The target is a DUF4296 domain-containing protein from the Bacteroidota/Chlorobiota group.

Target sequence: MRIFLIIFSTLLFGCSKQKPVLSQADREFASIMVEVYLANGLANQLKNGNRDSFRNVLVYDILKNNDLDTMTFNRQIKKFEQNPEKFKLLYDTINRRLEVLRGNK

Starting nanobody, numbered sequentially along the chain: QVQLVESGGGSVQPGGSLRLSCVVSGYTSSIRIIGWFRQVPGKGLEWVSGIRVPDGTTYYADSVKGRFTISQDNAKNTVYLQMNSLKPEDTAMYYCAAITGKTRIRSLPQYWGKGTQVTVSS

Predicted starting complex, target first:
Amino acid sequence: MRIFLIIFSTLLFGCSKQKPVLSQADREFASIMVEVYLANGLANQLKNGNRDSFRNVLVYDILKNNDLDTMTFNRQIKKFEQNPEKFKLLYDTINRRLEVLRGNK
Amino acid sequence: QVQLVESGGGSVQPGGSLRLSCVVSGYTSSIRIIGWFRQVPGKGLEWVSGIRVPDGTTYYADSVKGRFTISQDNAKNTVYLQMNSLKPEDTAMYYCAAITGKTRIRSLPQYWGKGTQVTVSS
């Protein structure tokens, strides 16, 4: 009983390392998403009908700089949508970075 | 830092042509996109055309597609905007702008020229 309880407690803390965390690839994807949100914000400052065309230019450049095409980018989004805990962590990370950039703390 | 200098503006009649130049200097290796924007007094800034510097991919607003051609001469660090079939609606101050690989910009592109005036009128 005592040996089992000690081992069980140690294993429980070891198992807590299974909590979802953002991998390096996930953090890189978060950075790409921050750039995409900034590109949308930049394009939205234009008052006339060239807004969407300019946004698409910025987004295509962001994806090319990161060796991504649209299909791979969308596939990564769908992977996050299938993992709610990771998706929440990603979204919180993106929003936190965006708020810092907007001058909010 | 990056500096941009526009030239080639002027006055032409409708149907005429002009070629704008944007000479780029400074730390140019960081530039991703060079674009042309225009502004009519009292109206908002309008995107016109852009070129992705690393691979030469070109982009045009629908209002200028087929009439304007953007190109680059990397040996001269210059971007050109050939403007054909000019209309009175093309009258504006034209600005060259650069977007760098640093992505922390919250608003318009980081580096801007002072502009060159294009006037299309009879």
């Amino acid at each position: 009983m005592r040996i089992f309880l000690i081992i069980f407690s140690t294993l429980l803390f070891g198992c807590s390392k299974q909590k979802p965390v953002l991998s390096q690839a996930d953090r890189e994807f978060a950075s790409i998403m921050v750039e995409v949100y900034l590109a949308n914000g930049l394009a939205n400052q234009l008052k006339n009908g060239n807004r969407d065309s300019f946004r698409n230019v910025l987004v295509y450049d962001i994806l090319k700089n990161n060796d991504l095409d649209t299909m791979t980018f969308n596939r990564q989004i769908k992977k996050f949508e299938q993992n709610p805990e990771k998706f929440k962590l990603l979204y919180d990370t993106i929003n936190r970075r965006l708020e810092v950039l907007r001058g909010n703390k | 830092q990056v500096q941009l200098v526009e030239s080639g503006g002027g006055s032409v009649q409708p149907g005429g042509s002009l070629r704008l130049s944007c000479v780029v200097s400074g730390y140019t290796s960081s530039i991703r996109i060079i674009g042309w924007f225009r502004q009519v007094p009292g109206k908002g800034l309008e995107w016109v055309s852009g070129i992705r510097v690393p691979d030469g991919t070109t982009y045009y607003a629908d209002s200028v597609k087929g009439r304007f051609t953007i190109s680059q001469d990397n040996a001269k660090n210059t971007v050109y905007l050939q403007m054909n079939s000019l209309k009175p609606e093309d009258t504006a101050m034209y600005y060259c702008a650069a977007i760098t690989g640093k992505t922390r910009i919250r608003s318009l592109p980081q580096y801007w020229g002072k502009g060159t005036q294009v006037t299309v009128s009879s």

Every structure and every rise or fall in binding here is a computed prediction, unconfirmed by measurement.

What happens with the nanobody swap Asp55→Ser, in CDR2, where the aspartate forms a salt bridge with target Lys64? The result is a predicted loss, and the starting design stays. The mutant cannot be placed reliably on the target, but the likely cost is the charge: a neutral serine cannot pair with lysine as a carboxylate does.

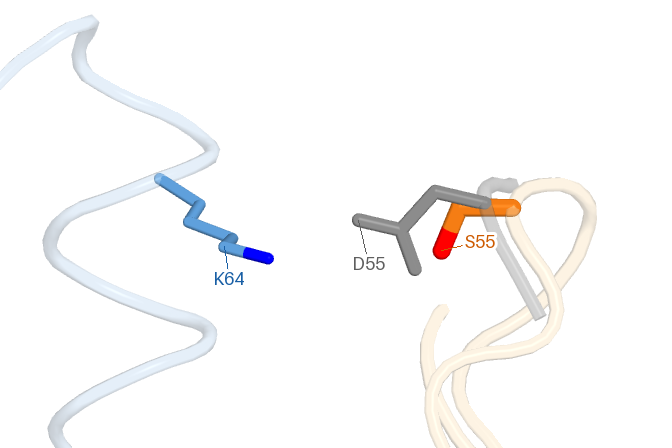
Asp55→Ser laid onto the earlier pose beside target Lys64, with the old side chain gray, the new one orange and the target blue. The close-ups each come from a single predicted structure, whose polar contacts are dashed; the text follows the consensus of the predictions, so the two can differ.

What about Gln110→Ile, at a CDR3 position with no lasting hold on the target? This mutant is favored by the calculation and becomes the best design so far. Ile110 rests against target Leu42, and binder Leu108 picks up target Leu38 and Ala39, although binder Arg32 and Ala61 lose their packing against target Asn65 and Asn50, respectively. A nonpolar side chain probably suits this greasy stretch of helix better than an amide.

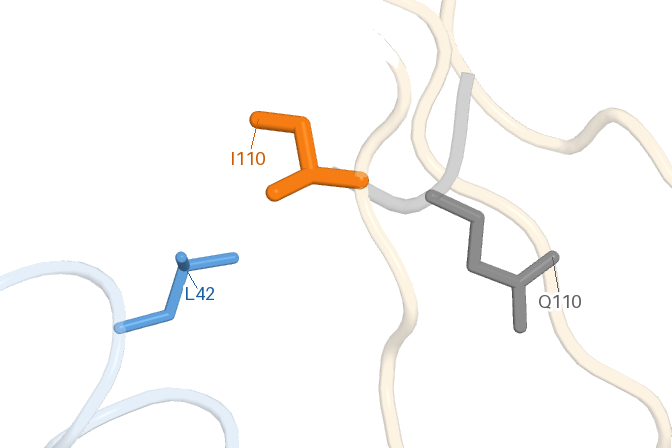
Gln110→Ile beside target Leu42.

How does Ile33→Lys/Arg52→Asn/Arg106→Phe fare? In CDR1, Ile33 lies against target Asp61, and in CDR3, Arg106 meets target Leu101. Arg52, in CDR2, forms a salt bridge with target Asp61, hydrogen-bonds to target Asn65 and presses against target Lys64 despite their like charges. The predicted effect is strongly negative, and no dependable pose emerges. Losing the arginine's polar contacts is a plausible cause, though the swaps cannot be separated.

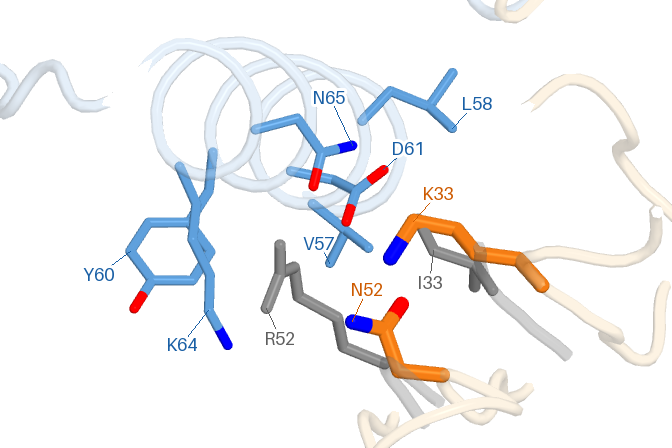
Arg52→Asn and Ile33→Lys near target Asp61, Lys64 and Asn65.

Does Lys102→Arg matter, in CDR3, where the lysine has no regular partner on the target? The prediction is essentially unchanged, so lysine stays. Arginine finds no partner either, presumably leaving much the same charge in much the same place.

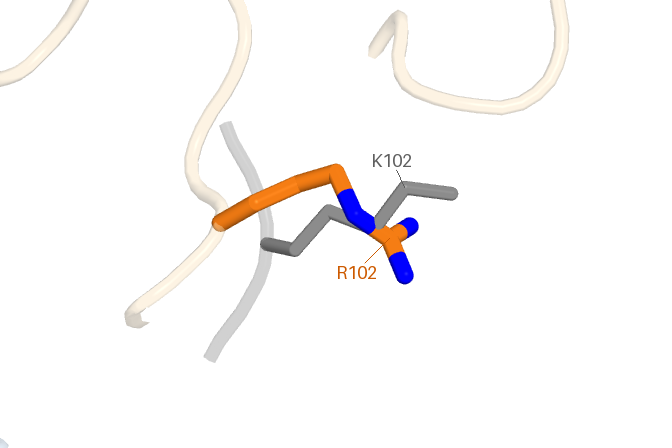
Lys102→Arg, with no target residue near enough to draw.

What should we expect from Asp55→Glu/Tyr59→Glu/Thr103→Lys? Asp55 pairs with target Lys64, Tyr59 in CDR2 covers target Val57 and Tyr60, and Thr103 in CDR3 grazes target Glu35, Asn65 and Asn66. By the model, this mutant is far less likely to bind, and its placement is uncertain. One suspect is Glu59, which offers a charge to a surface that previously met an aromatic ring.

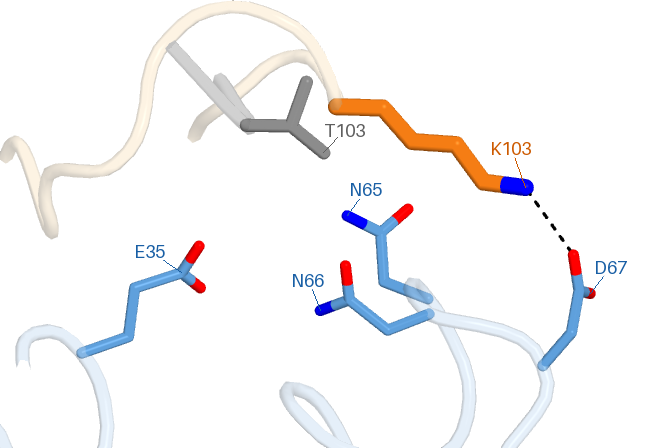
Thr103→Lys near target Glu35, Asn65 and Asn66.

Where does Ile33→Glu/Arg52→Ala/Leu108→Gly lead? Ile33 and Arg52 converge on target Asp61, while Leu108 sits against target Leu38 and Ala39. It leads to a large predicted loss, without a trustworthy structure. Any of the swaps could contribute: glutamate brings negative charge toward an aspartate, alanine gives up the salt bridge, and glycine removes a hydrophobic side chain while loosening the loop.

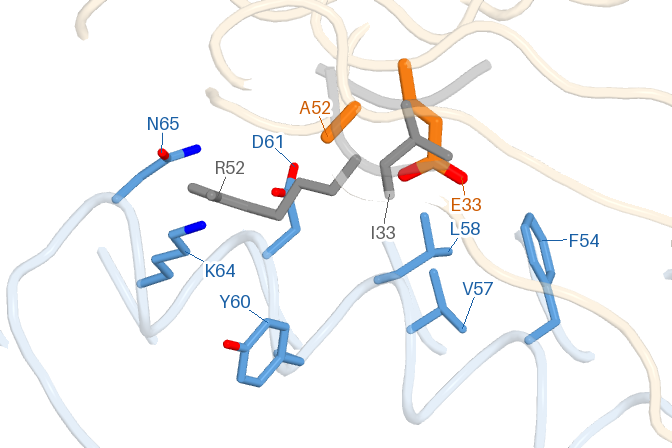
Arg52→Ala and Ile33→Glu near target Val57, Asp61 and Lys64.

And Ile33→Val/Arg52→Asn/Ile105→Arg? Here the same neighbors of target Asp61 change along with Ile105, a CDR3 residue that brushes target Glu35. The calculation strongly disfavors the mutant and settles on no clear arrangement. Since valine is a mild substitute for isoleucine, suspicion gathers on the repeated removal of Arg52, although Arg105 may share the blame.

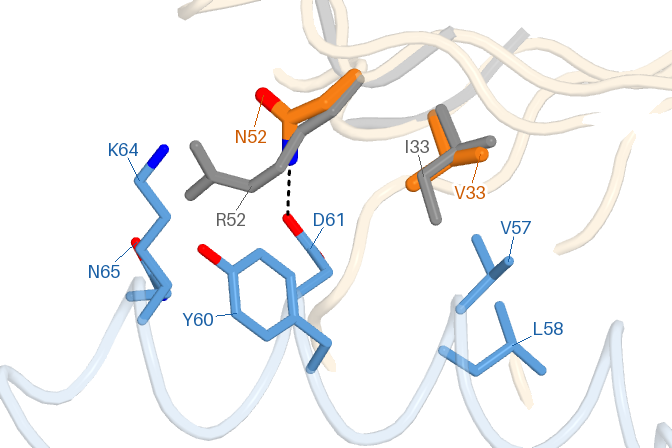
Arg52→Asn and Ile33→Val near target Leu58, Asp61 and Lys64.

What comes of Tyr59→Ile/Lys102→Arg/Ser107→Tyr? Tyr59 lies over target Val57 and Tyr60, Lys102 is unengaged, and Ser107 in CDR3 just reaches target Leu38. The mutant is inferior by the score, and its contacts cannot be read with confidence. Arg102 alone makes little difference, so perhaps isoleucine covers less surface than the ring it replaces, or tyrosine is too bulky at 107.

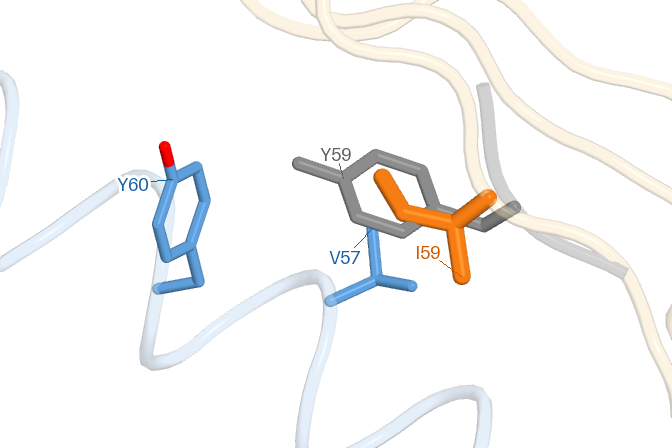
Tyr59→Ile beside target Val57 and Tyr60.

What does Thr103→Lys do by itself, given that the threonine only skims target Glu35, Asn65 and Asn66? It brings a predicted gain and joins Ile110 in the best design so far. The lysine still makes only light contact with the asparagines, while binder Arg106 gains packing against target Ser31, so the benefit may be indirect. The earlier loss with Lys103 now looks attributable to the accompanying Glu55, Glu59 or both.

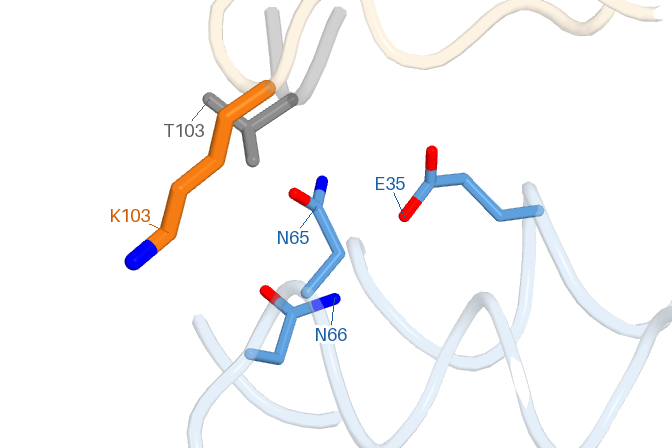
Thr103→Lys with target Glu35, Asn65 and Asn66.

Which way does Ile31→Val/Ile99→Val/Pro109→Asn go? Ile31 in CDR1 and Pro109 in CDR3 have no persistent contacts, whereas Ile99 in CDR3 leans on target Phe54 and Leu58. The predicted effect is strongly positive, and all these swaps are carried forward. Val31 stays unengaged, Val99 keeps only target Leu58, and Asn109 grazes target Leu42. Elsewhere, binder Ile33 reaches target Val57, and the nanobody framework engages target Gly49, through packing by Glu46 and a backbone-to-backbone hydrogen bond from Trp47. A smaller residue at 99 or a loop freed of proline may let the nanobody seat more closely.

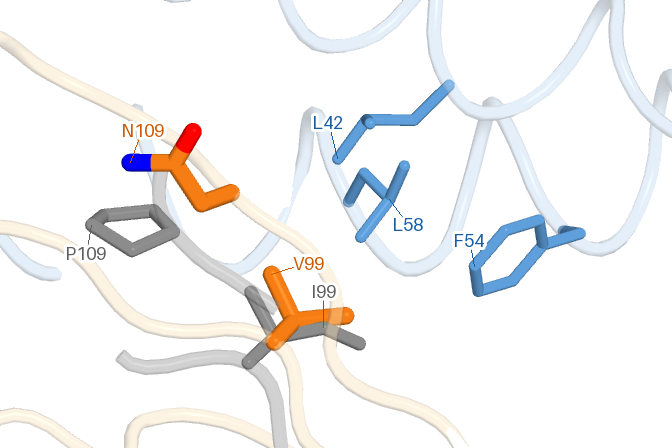
Ile99→Val and Pro109→Asn with target Leu42, Phe54 and Leu58.

How about Lys102→Thr/Arg104→Ala/Ile105→Thr, all in CDR3? Lys102 and Arg104 hold nothing consistently, and Ile105 now brushes target Arg97 and Leu101. The score is about level, and the swaps are not kept. Thr102 and Ala104 remain unengaged and Thr105 just reaches target Leu101, suggesting that these side chains carry little of the interface.

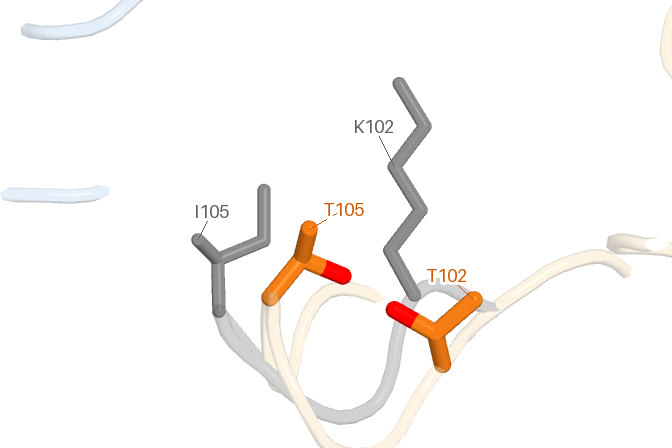
Ile105→Thr and Lys102→Thr, with no target residue near enough to draw.

What follows from Arg32→Asn/Val99→Trp/Arg106→His? Arg32, in CDR1, now forms salt bridges with target Glu35 and Asp61, and Val99 touches target Leu58. Arg106 lies against target Ser31, pairs with target Glu35 and hydrogen-bonds to target Asn66. A large predicted loss follows, with no credible pose. Stripping arginines from an acidic patch could explain it, as could forcing tryptophan into a space that accommodates valine.

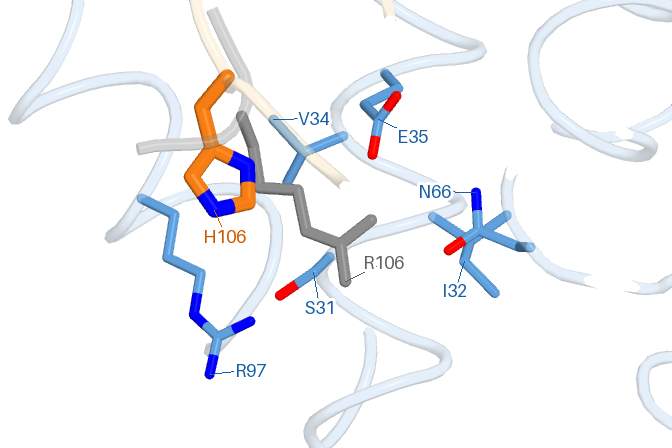
Arg106→His near target Ser31, Glu35 and Asn66.

What if the swaps are Arg32→Trp/Ile33→Pro/Ile110→Asn? Arg32 bridges target Glu35 and Asp61, Ile33 nestles among target Val57, Leu58 and Asp61, and Ile110 covers target Leu42. The mutant is far inferior by the score. None of the new residues keeps a stable contact, and the nanobody shifts, losing its grip on target Gly49 while binder Ile105 moves onto target Leu38 and Ile62. The new packing apparently cannot replace the lost charge pairing and hydrophobic contacts.

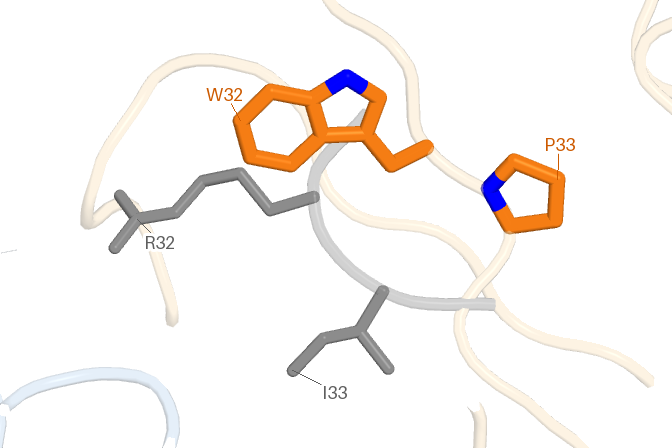
Arg32→Trp and Ile33→Pro, with the old binder laid onto the new pose and no target residue near enough to draw.

How does the model treat Arg32→Lys/Ile105→Glu/Asn109→Leu? Arg32 spans target Glu35 and Asp61, Ile105 skims target Arg97 and Leu101, and Asn109 grazes target Leu42. It finds this mutant far less likely to bind. Lys32 keeps the salt bridge to target Asp61 but not Glu35, Glu105 only brushes target Leu101, and Leu109 finds no partner. The framework also loses contacts with target Gly49 and Asn50. Arginine's broad charged tip may span the acids in a way lysine cannot, though the other swaps cloud that inference.

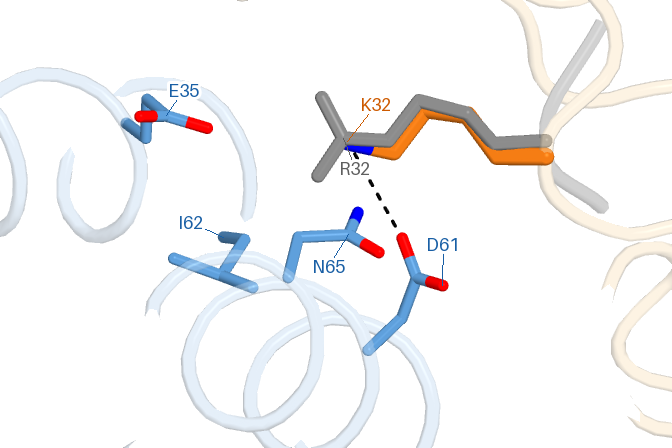
Arg32→Lys near target Glu35, Asp61 and Asn65.

What is the verdict on Arg32→Tyr/Lys103→Tyr/Leu108→Met? Arg32 pairs with the same acids, Lys103 now hydrogen-bonds to the backbone of target Asn65, and Leu108 fits against target Leu38, Ala39 and Leu42. The mutant is heavily disfavored by the calculation, and its position is unresolved. Trading flexible positive side chains for neutral rings probably suits this polar patch poorly, and methionine's share is unknown.

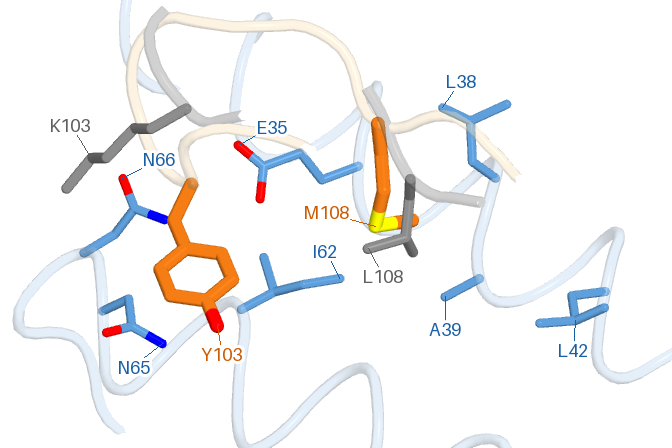
Leu108→Met and Lys103→Tyr near target Leu38, Ala39, Leu42 and Asn65.

What does Arg52→Tyr do alone, where the arginine lies along target Lys64 and forms a salt bridge with target Asp61? The predicted loss is large, and no reliable complex results. This time the effect belongs to one position. Tyrosine offers bulk and a hydroxyl but no positive charge, so the salt bridge likely matters, in keeping with the losses in mutants carrying asparagine or alanine here.

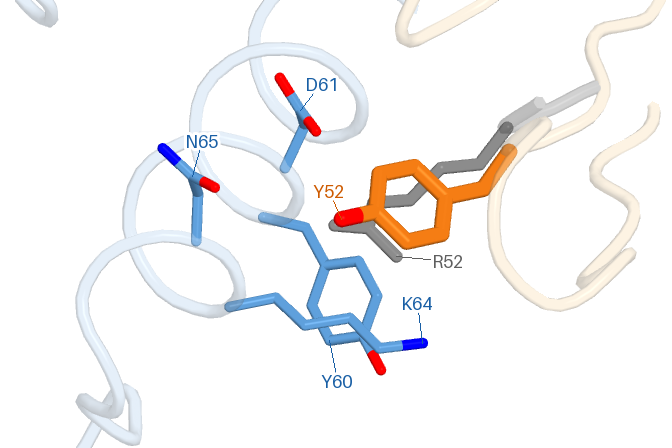
Arg52→Tyr near target Tyr60, Asp61, Lys64 and Asn65.

Where does Lys102→Thr/Ile105→Thr/Ser107→Asp take us? Lys102 is unengaged, Ile105 skims target Arg97 and Leu101, and Ser107 just reaches target Leu38. The mutant is superior by the score and is kept. Asp107 rests on target Leu101 and forms a salt bridge with target Lys105, while the threonines make only glancing contacts. Binder Lys103 gains target Asn66, and binder Leu108 trades target Leu42 for Glu35. The new charge pair is the likeliest explanation, since both threonines also appear in a mutant with no predicted change, but Asp107 is never tested alone.

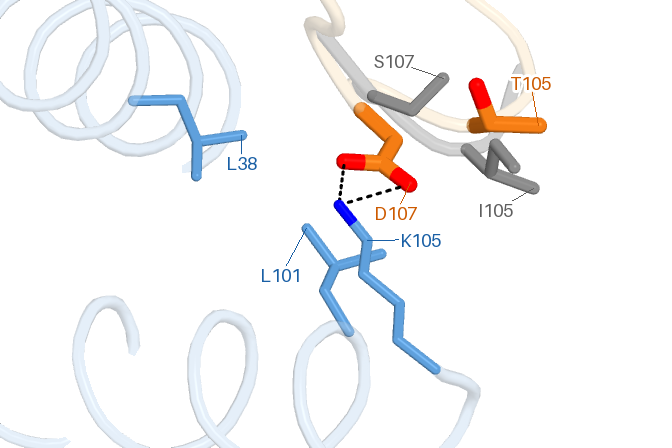
Ser107→Asp and Ile105→Thr with target Leu38, Leu101 and Lys105.

That mutant is the best design overall, with a confidently modelled interface and a large predicted gain over the start. It carries Ile31→Val/Ile99→Val/Lys102→Thr/Thr103→Lys/Ile105→Thr/Ser107→Asp/Pro109→Asn/Gln110→Ile.

Its sequence: QVQLVESGGGSVQPGGSLRLSCVVSGYTSSVRIIGWFRQVPGKGLEWVSGIRVPDGTTYYADSVKGRFTISQDNAKNTVYLQMNSLKPEDTAMYYCAAVTGTKRTRDLNIYWGKGTQVTVSS

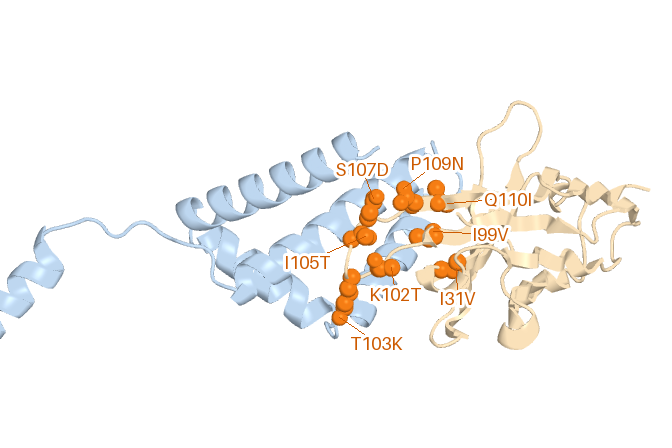
The whole complex, with the target pale blue, the binder pale orange and side chains that differ from the start as orange spheres.

So what does this target want from a binder? The predictions favor matched charges: binder Arg52 against target Asp61, and binder Asp55 against target Lys64, each supported by a single swap. With less certainty, because the evidence comes from combined swaps, they favor binder Arg32 between target Glu35 and Asp61, binder Arg106 between target Glu28 and Glu35, and binder Asp107 beside target Lys105. Lysine is preferred to threonine at binder position 103, next to target Asn65 and Asn66.

They also favor well-fitted hydrophobic side chains on the helices: Ile110 on target Leu42, Leu108 on target Leu38 and Ala39, Ile33 and a compact Val99 around target Leu58, and Tyr59 on target Val57 and Tyr60. The framework residues Phe37, Leu45, Glu46 and Trp47 complete the modelled interface around target Leu46, Gly49, Asn50 and Phe54, though they are never varied. Binder positions 102 and 104 appear tolerant. The calculations argue against removing the paired charges and, more tentatively, against a bulky residue at 99, a charge at 33 or 59, proline at 33, or glycine at 108.